# Designing a minibinder against a DUF6876 domain-containing protein

How does a small protein cover exposed aromatic rings while also accommodating the charged and polar groups among them? Burying a ring is generally favorable, but taking water away from a charge has a cost unless a partner replaces it. That is the problem at this site on our target, a DUF6876 domain-containing protein from Bacteroidota.

Target sequence: MKKPDISANEFYNHFIGTENYYRYPFGLLLTDGVKAVADEEKCYWFLDAIASYQFEEKFKNREFQVWKIERIENTKFKLSATNGNNKVLVSQDIEFSDFFFSEFTIWKEGDVLLLPSEH

Starting binder, 71 residues: MKQLVVAADPIDDNGEILLVVIVEIDSKKPGKKPTARPLGVELVTEEEAERLAKELGAKLIDVEELNRLTQ

This is the structural model for those sequences.
């Protein structure tokens, strides 16, 4: 069965703000939207990857980051990070994920991970 | 000088499961900032984190210590 070519952000766009912040390891905070997608779509590995990169010098004191996973084909994805000016900071091949959607974007603003729709 | 550390932070309320990041820290010469390169991330129990650290010859540390090493 083919996976749909739909963005997770489009499916979860009803999250337009957050009422709660949830603690995540390494000093991160999740919004209602990020927590909901992670719970429903089983994509905490994406959050774990984001957390793991925060210790690199190029991410220190970087107030705004755009993190994305994109389906390349079938179960293969690409994980990437850019700054707000389209400068690529990370690009990593993901050999296997059963993530349902074709794309998912998370913004990091300070210590907060949020959906673009929640900004 | 390069060293490996295993940095751990609990992910659940009971502290039974840890998010660990395997980090290569290059201390460089005096007067230069250390650099940190993530090599992997895993969800493990405390026992598994300790075993991983021993297998790698790495020190198992918490977030506070990791921050100190990378300032």
């Amino acid at each position: 069965m083919k996976k749909p070519d739909i963005s997770a952000n489009e499916f979860y766009n009803h999250f337009i703000g957050t009422e709660n912040y949830y603690r995540y390891p390494f000093g991160l905070l999740l919004t209602d939207g990020v927590k909901a997608v992670a719970d429903e779509e089983k994509c905490y590995w994406f959050l774990d990857a984001i957390a793991s990169y925060q210790f690199e010098e190029k991410f220190k004191n970087r107030e705004f980051q755009v993190w994305k996973i994109e389906r390349i084909e079938n179960t293969k994805f690409k994980l990437s990070a850019t700054n707000g000016n389209n400068k690529v900071l990370v690009s990593q091949d993901i050999e296997f994920s059963d993530f349902f959607f074709s794309e998912f974007t998370i913004w990091k603003e300070g210590d907060v991970l949020l959906l673009p729709s929640e900004h | 000088m390069k060293q490996l550390v295993v940095a751990a932070d609990p992910i659940d309320d009971n502290g039974e499961i840890l998010l660990v990041v395997i980090v290569e820290i290059d201390s460089k010469k005096p007067g230069k900032k250390p650099t940190a390169r993530p090599l992997g991330v895993e969800l493990v129990t405390e026992e598994e984190a300790e075993r991983l650290a021993k297998e790698l010859g790495a020190k198992l540390i918490d977030v506070e210590e990791l921050n100190r090493l990378t300032q």

The target offers Arg23, Tyr24 and Pro25 on a strand, Phe26 and Glu56 in loops, and helical positions including Tyr44, Asp48, Ser52, Tyr53 and Phe55. Each mutant makes one replacement in the working design, meaning the best binder so far. All the structures here are computed, so every effect on binding is a prediction rather than a measurement.

1. We begin with Leu19→Ile, on the binder's second strand, which comes out far behind in the prediction. Leucine rests against the target's Pro25, Phe26 and Asp48, whereas the mutant cannot be placed reliably. The two side chains are the same size, so branching next to the backbone may be the trouble. We keep leucine.

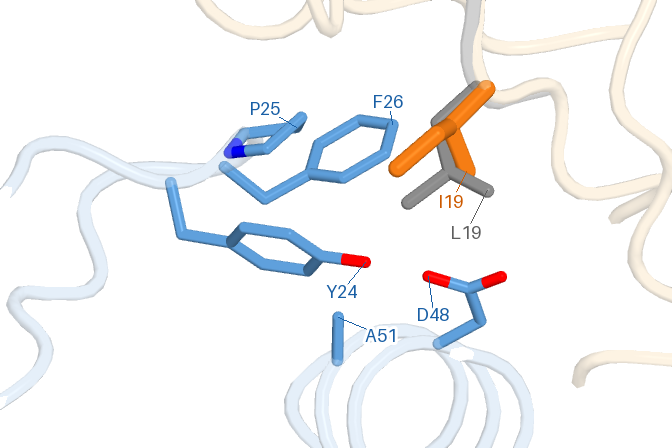
Leu19→Ile laid onto the earlier design's pose near target Pro25, Phe26 and Asp48, with the old side chain gray, the new one orange and target residues blue. Dashes in these pictures mark polar contacts in a single prediction; only those that persist from model to model count as bonds in the text.

2. Leu66→Phe, in the second helix, is predicted to strengthen binding greatly. Both side chains meet the target's Phe55, but an aromatic ring plausibly makes a better partner for it. The binder's Ala7 and Val23 also gain contact with that residue, while its Ala36 draws away. This becomes the working design.

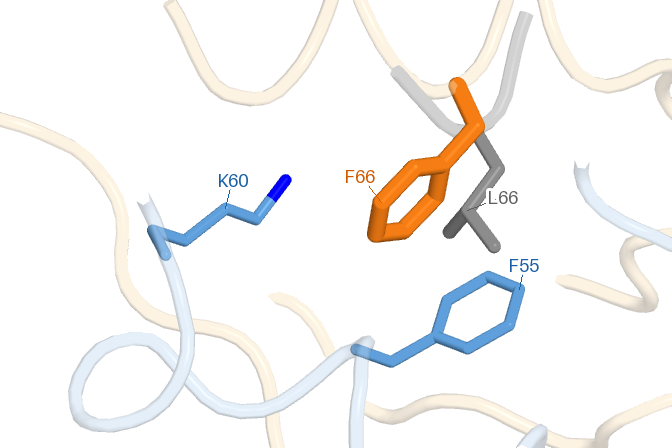
Leu66→Phe beside the target's Phe55 and Lys60.

3. For Ala36→Leu, on the third strand, the predicted effect is strongly negative. Alanine only grazes the target's Phe55, Glu56 and Glu57, and with leucine the model finds no dependable arrangement. Light contact, it seems, need not mean room to grow. Alanine stays.

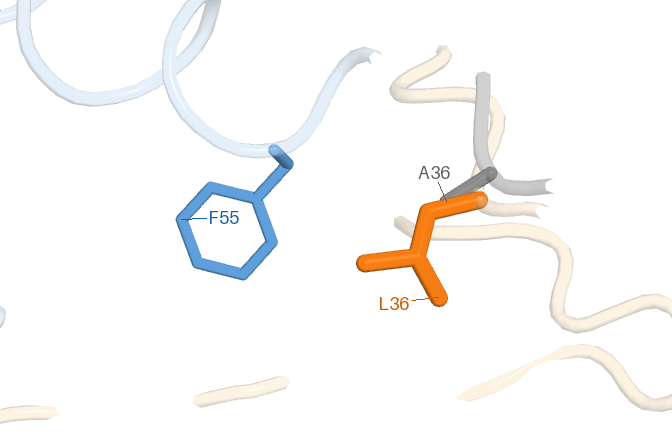
Ala36→Leu with the target's Phe55.

4. Back in the second helix, Phe66→Gln is less likely to bind, by the model. Glutamine still reaches the target's Phe55, and both it and the binder's Ala7 pick up target Phe26, while binder Val41 loses target Asp48. A polar amide is probably a poorer neighbor for these rings than phenylalanine, which we retain.

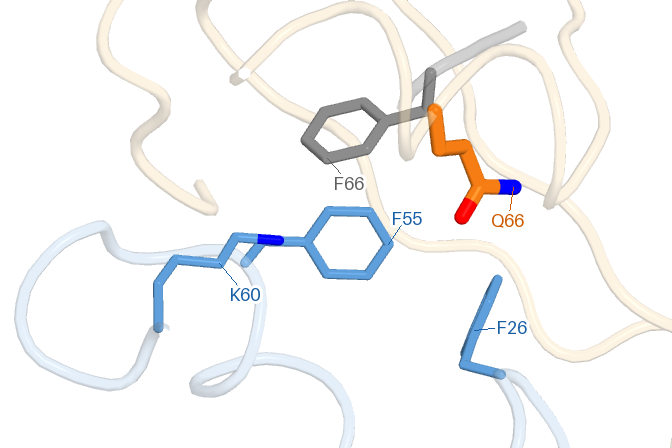
Phe66→Gln among the target's Phe26, Phe55 and Lys60.

5. Lys33→Arg, in a binder loop, leaves the prediction essentially unchanged. Lysine forms a salt bridge with the target's Glu57, while arginine keeps the charge but finds no lasting partner. This suggests that the bridge contributes little, as is common for ion pairs exposed to water. The working design keeps lysine.

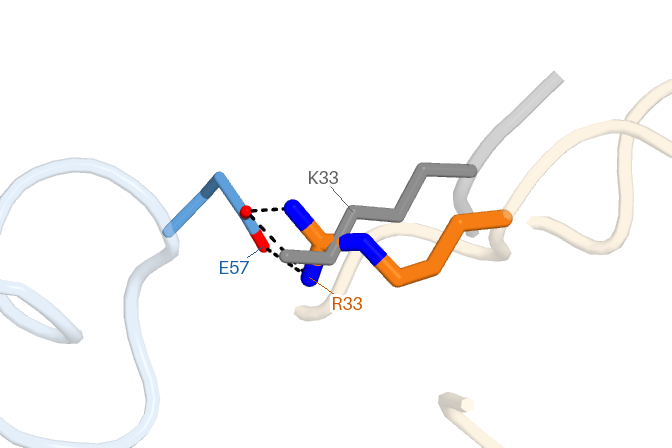
Lys33→Arg and the target's Glu57.

6. On the first strand, Asp9→Tyr is predicted to weaken binding sharply. Aspartate forms a salt bridge with the target's Arg23, lies against its Pro25 and Phe26, and hydrogen-bonds to the backbone of that phenylalanine. The mutant has no trustworthy placement, perhaps because a large neutral ring cannot reproduce those polar interactions. Aspartate remains.

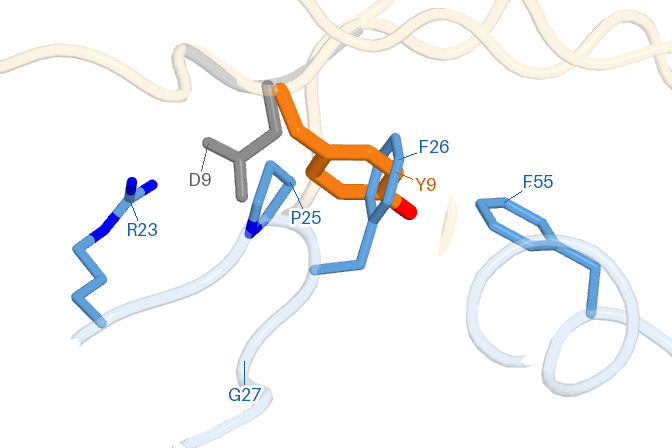
Asp9→Tyr overlaid on the earlier design's pose, near target Arg23, Pro25 and Phe26.

7. Leu19→Ile returns, now in a binder carrying Phe66, and comes out far behind in the prediction. Leucine's fit against the target's Pro25, Phe26 and Asp48 again gives way to an uncertain complex. The gain in the helix apparently cannot compensate, so leucine stays.

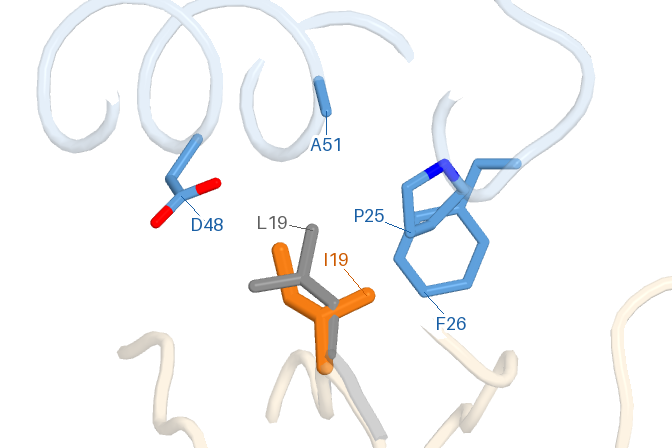
Leu19→Ile with target Pro25, Phe26, Asp48 and Ala51.

8. With Asp9→Gln, the predicted effect is heavily negative. Glutamine can form hydrogen bonds, but it is longer and lacks the charge that pairs with the target's Arg23. The model settles on no convincing complex, so we can only infer that polarity alone is insufficient. We keep aspartate.

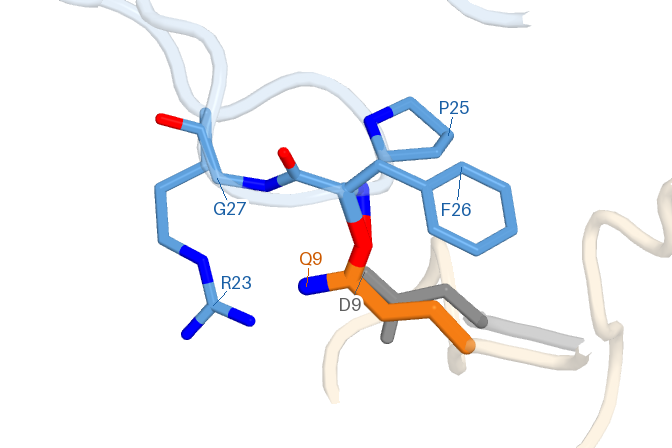
Asp9→Gln near target Arg23, Pro25, Phe26 and Gly27.

9. Leu43→Trp, on the third strand, comes out far ahead in the prediction. Leucine scarcely reaches the target's Asp48, whereas tryptophan lies against its Tyr44 and Asp48 and hydrogen-bonds to the latter. An indole offers both a broad face and an NH donor, which seems to suit this mixed patch. Although binder Ile11 loses contact with target Tyr24, the replacement is carried forward.

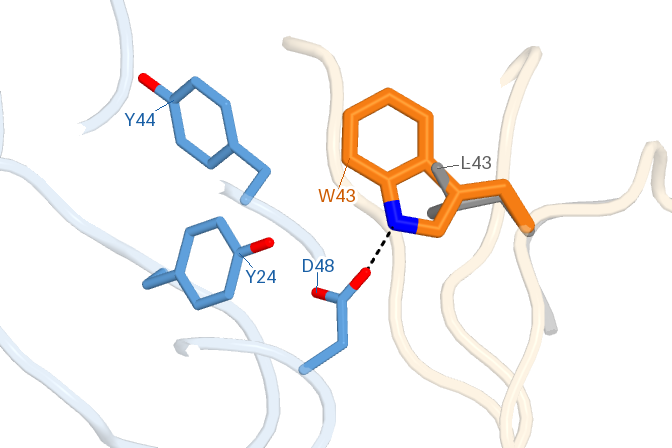
Leu43→Trp beside the target's Tyr24, Tyr44 and Asp48.

10. At the same position, Trp43→Ile is much less likely to bind, by the model. The contact with target Tyr44 and the hydrogen bond both disappear, leaving a faint touch on target Asp48. Like leucine, isoleucine lacks the reach and the donor, though we cannot say which matters more. Tryptophan stays.

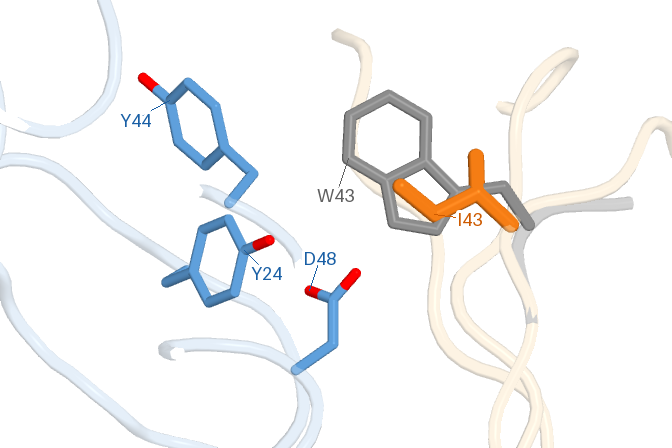
Trp43→Ile beside the target's Tyr24, Tyr44 and Asp48.

11. Asp9→Trp is predicted to weaken binding severely. Aspartate's links to the target's Arg23 and Phe26 backbone give way to a complex the model cannot define. Tyrosine, glutamine and tryptophan all add size and remove charge, so either change could be responsible. The working design is unchanged.

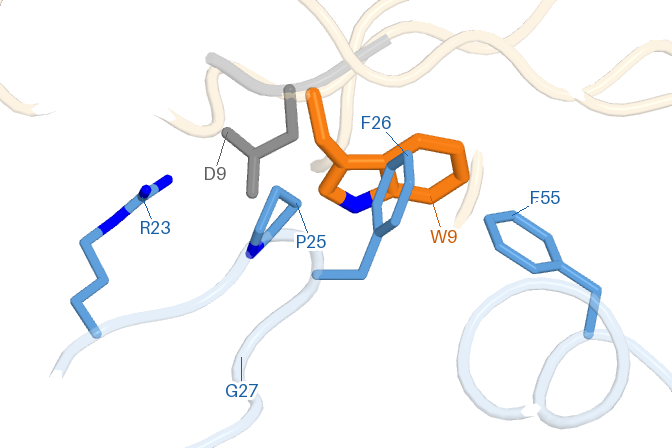
Asp9→Trp superimposed on the earlier design's pose, near target Arg23, Pro25 and Phe26.

12. Ile11→Leu, in the loop after the first strand, comes out about level in the prediction. Isoleucine touches the target's Pro25, and leucine adds its Tyr24. Recovering that contact brings no evident benefit, and we stay with isoleucine.

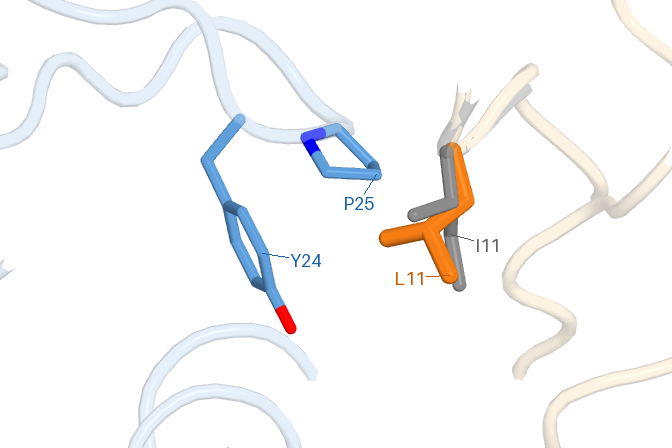
Ile11→Leu next to target Tyr24 and Pro25.

13. For Val23→Ile, on the binder's second strand, the predicted effect is positive. Both residues lean on the target's Phe55, and binder Ala7 now also meets target Phe26. Isoleucine preserves the branching that suits a strand and adds one carbon, probably filling the space more snugly. It joins the working design.

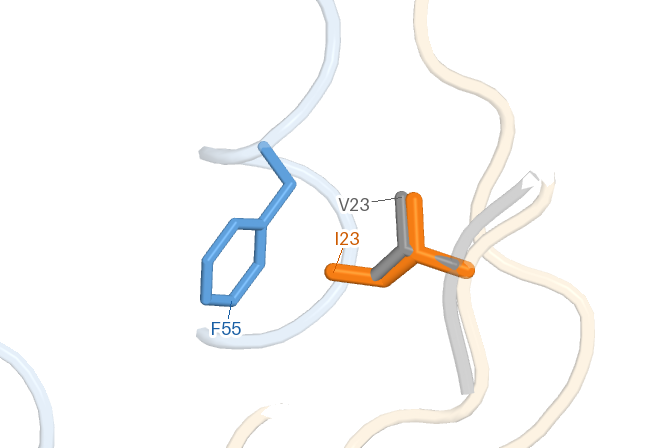
Val23→Ile with the target's Phe55.

14. Nearby on that strand, Val21→Leu falls far behind in the prediction. Either side chain contacts the target's Phe26, Ser52 and Phe55, but the surroundings change. Binder Ala7 and Ile23 lose target Phe55, and binder Lys33 no longer rests against target Glu57. In exchange, binder Ala36 reaches target Phe55 and binder Phe66 reaches target Phe26. The longer side chain may disturb a close fit, and we keep valine.

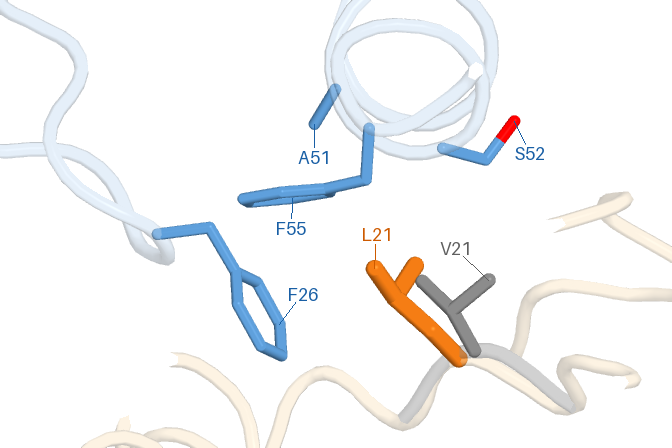
Val21→Leu among target Phe26, Ala51, Ser52 and Phe55.

15. Pro38→Leu, on the third strand, makes binding much less likely, by the model. Proline sits against the target's Ser52, Tyr53 and Glu56, and leucine trades the serine for target Phe55. The binder shifts, its Asp9 and Pro10 lose their polar links to target Arg23, and its Lys33 loses packing against target Glu57. Extra bulk appears to lever the binder out of position, so proline stays.

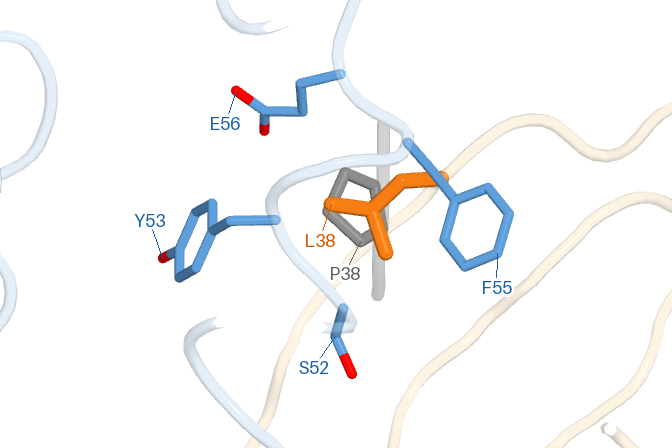
Pro38→Leu near target Ser52, Tyr53, Phe55 and Glu56.

16. The predicted effect of Ile11→Met is roughly neutral. Like leucine, flexible methionine keeps the target's Pro25 and extends to its Tyr24, again suggesting that this extra contact is worth little. We do not adopt it.

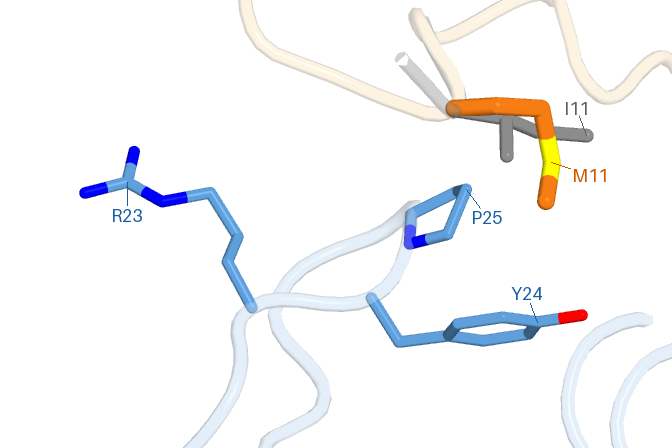
Ile11→Met alongside target Arg23, Tyr24 and Pro25.

17. Ile11→Val also makes little difference to the prediction. The shorter side chain loosens the contact with target Pro25 and merely brushes that stretch of strand. Since neither more nor less contact changes the outcome, this position is probably peripheral. Isoleucine remains.

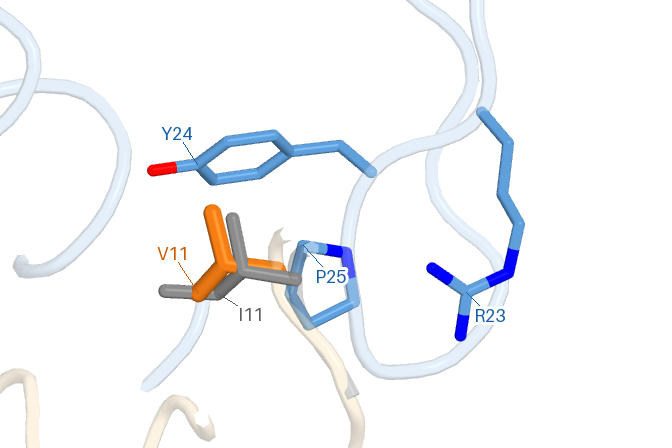
Ile11→Val alongside target Arg23, Tyr24 and Pro25.

18. Pro38→Ser finishes about even with the working design in the prediction. Serine gives up proline's contact with target Tyr53 but hydrogen-bonds to the backbone of target Ser52. It also stays against target Glu56, bonding to it through its own backbone. These bonds may offset the lost packing without leucine's bulk. With no clear gain, we retain proline.

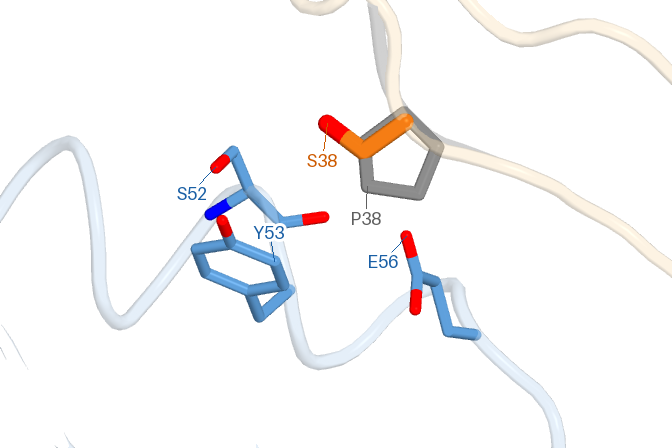
Pro38→Ser near target Ser52, Tyr53 and Glu56.

19. Leu19→Phe is predicted to weaken binding greatly. The ring keeps leucine's partners and adds target Ala51, while binder Trp43 gains target Pro25. However, binder Ala7 loses target Phe26, binder Val41 loses target Asp48, and the backbone of binder Pro10 loses its hydrogen bond to target Arg23. Taken with isoleucine, this points to a need for leucine's particular shape, which we keep.

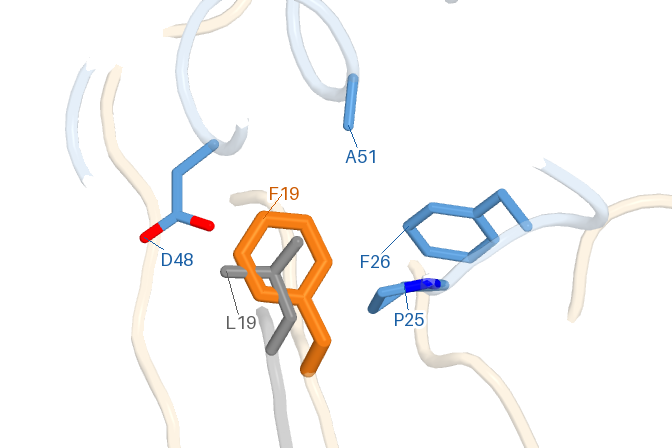
Leu19→Phe with target Pro25, Phe26, Asp48 and Ala51.

The best design of the series combines Leu66→Phe, Leu43→Trp and Val23→Ile. It comes out far ahead of the start in the prediction, and its interface is modeled with confidence.

Final binder sequence: MKQLVVAADPIDDNGEILLVVIIEIDSKKPGKKPTARPLGVEWVTEEEAERLAKELGAKLIDVEEFNRLTQ

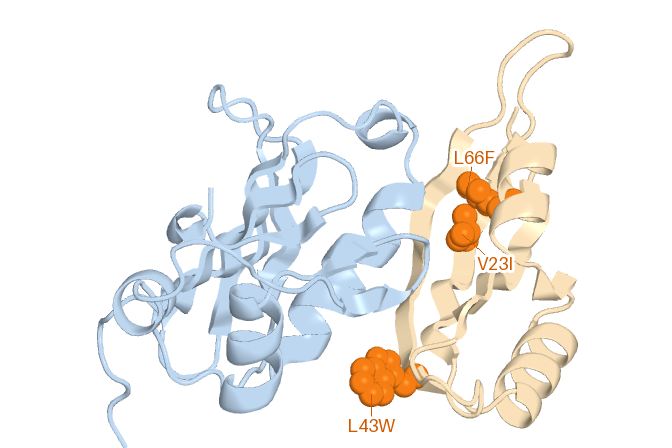
The whole final complex, with the target pale blue, the binder pale orange and side chains that differ from the start as orange spheres.

So what does this target want? The predictions favor a fitted hydrophobic cover over its Phe26 and Phe55. The binder's Leu19 and Val63 meet the first ring, its Ile23 and aromatic Phe66 meet the second, and its small Ala7 and Val21 touch both. Around that cover, they favor a short acidic Asp9 on the binder for the target's Arg23 and Phe26 backbone, and a large aromatic donor, binder Trp43, for the target's Tyr44 and Asp48.

On the binder, the predictions tolerate several aliphatic side chains at position 11, arginine at 33, and either compact proline or serine at 38. They argue against added bulk at 21, 36 or 38, larger neutral residues at 9, reshaping Leu19, and giving up the rings at 43 or 66. Throughout, they favor matching shape and chemistry over simply touching more of the target.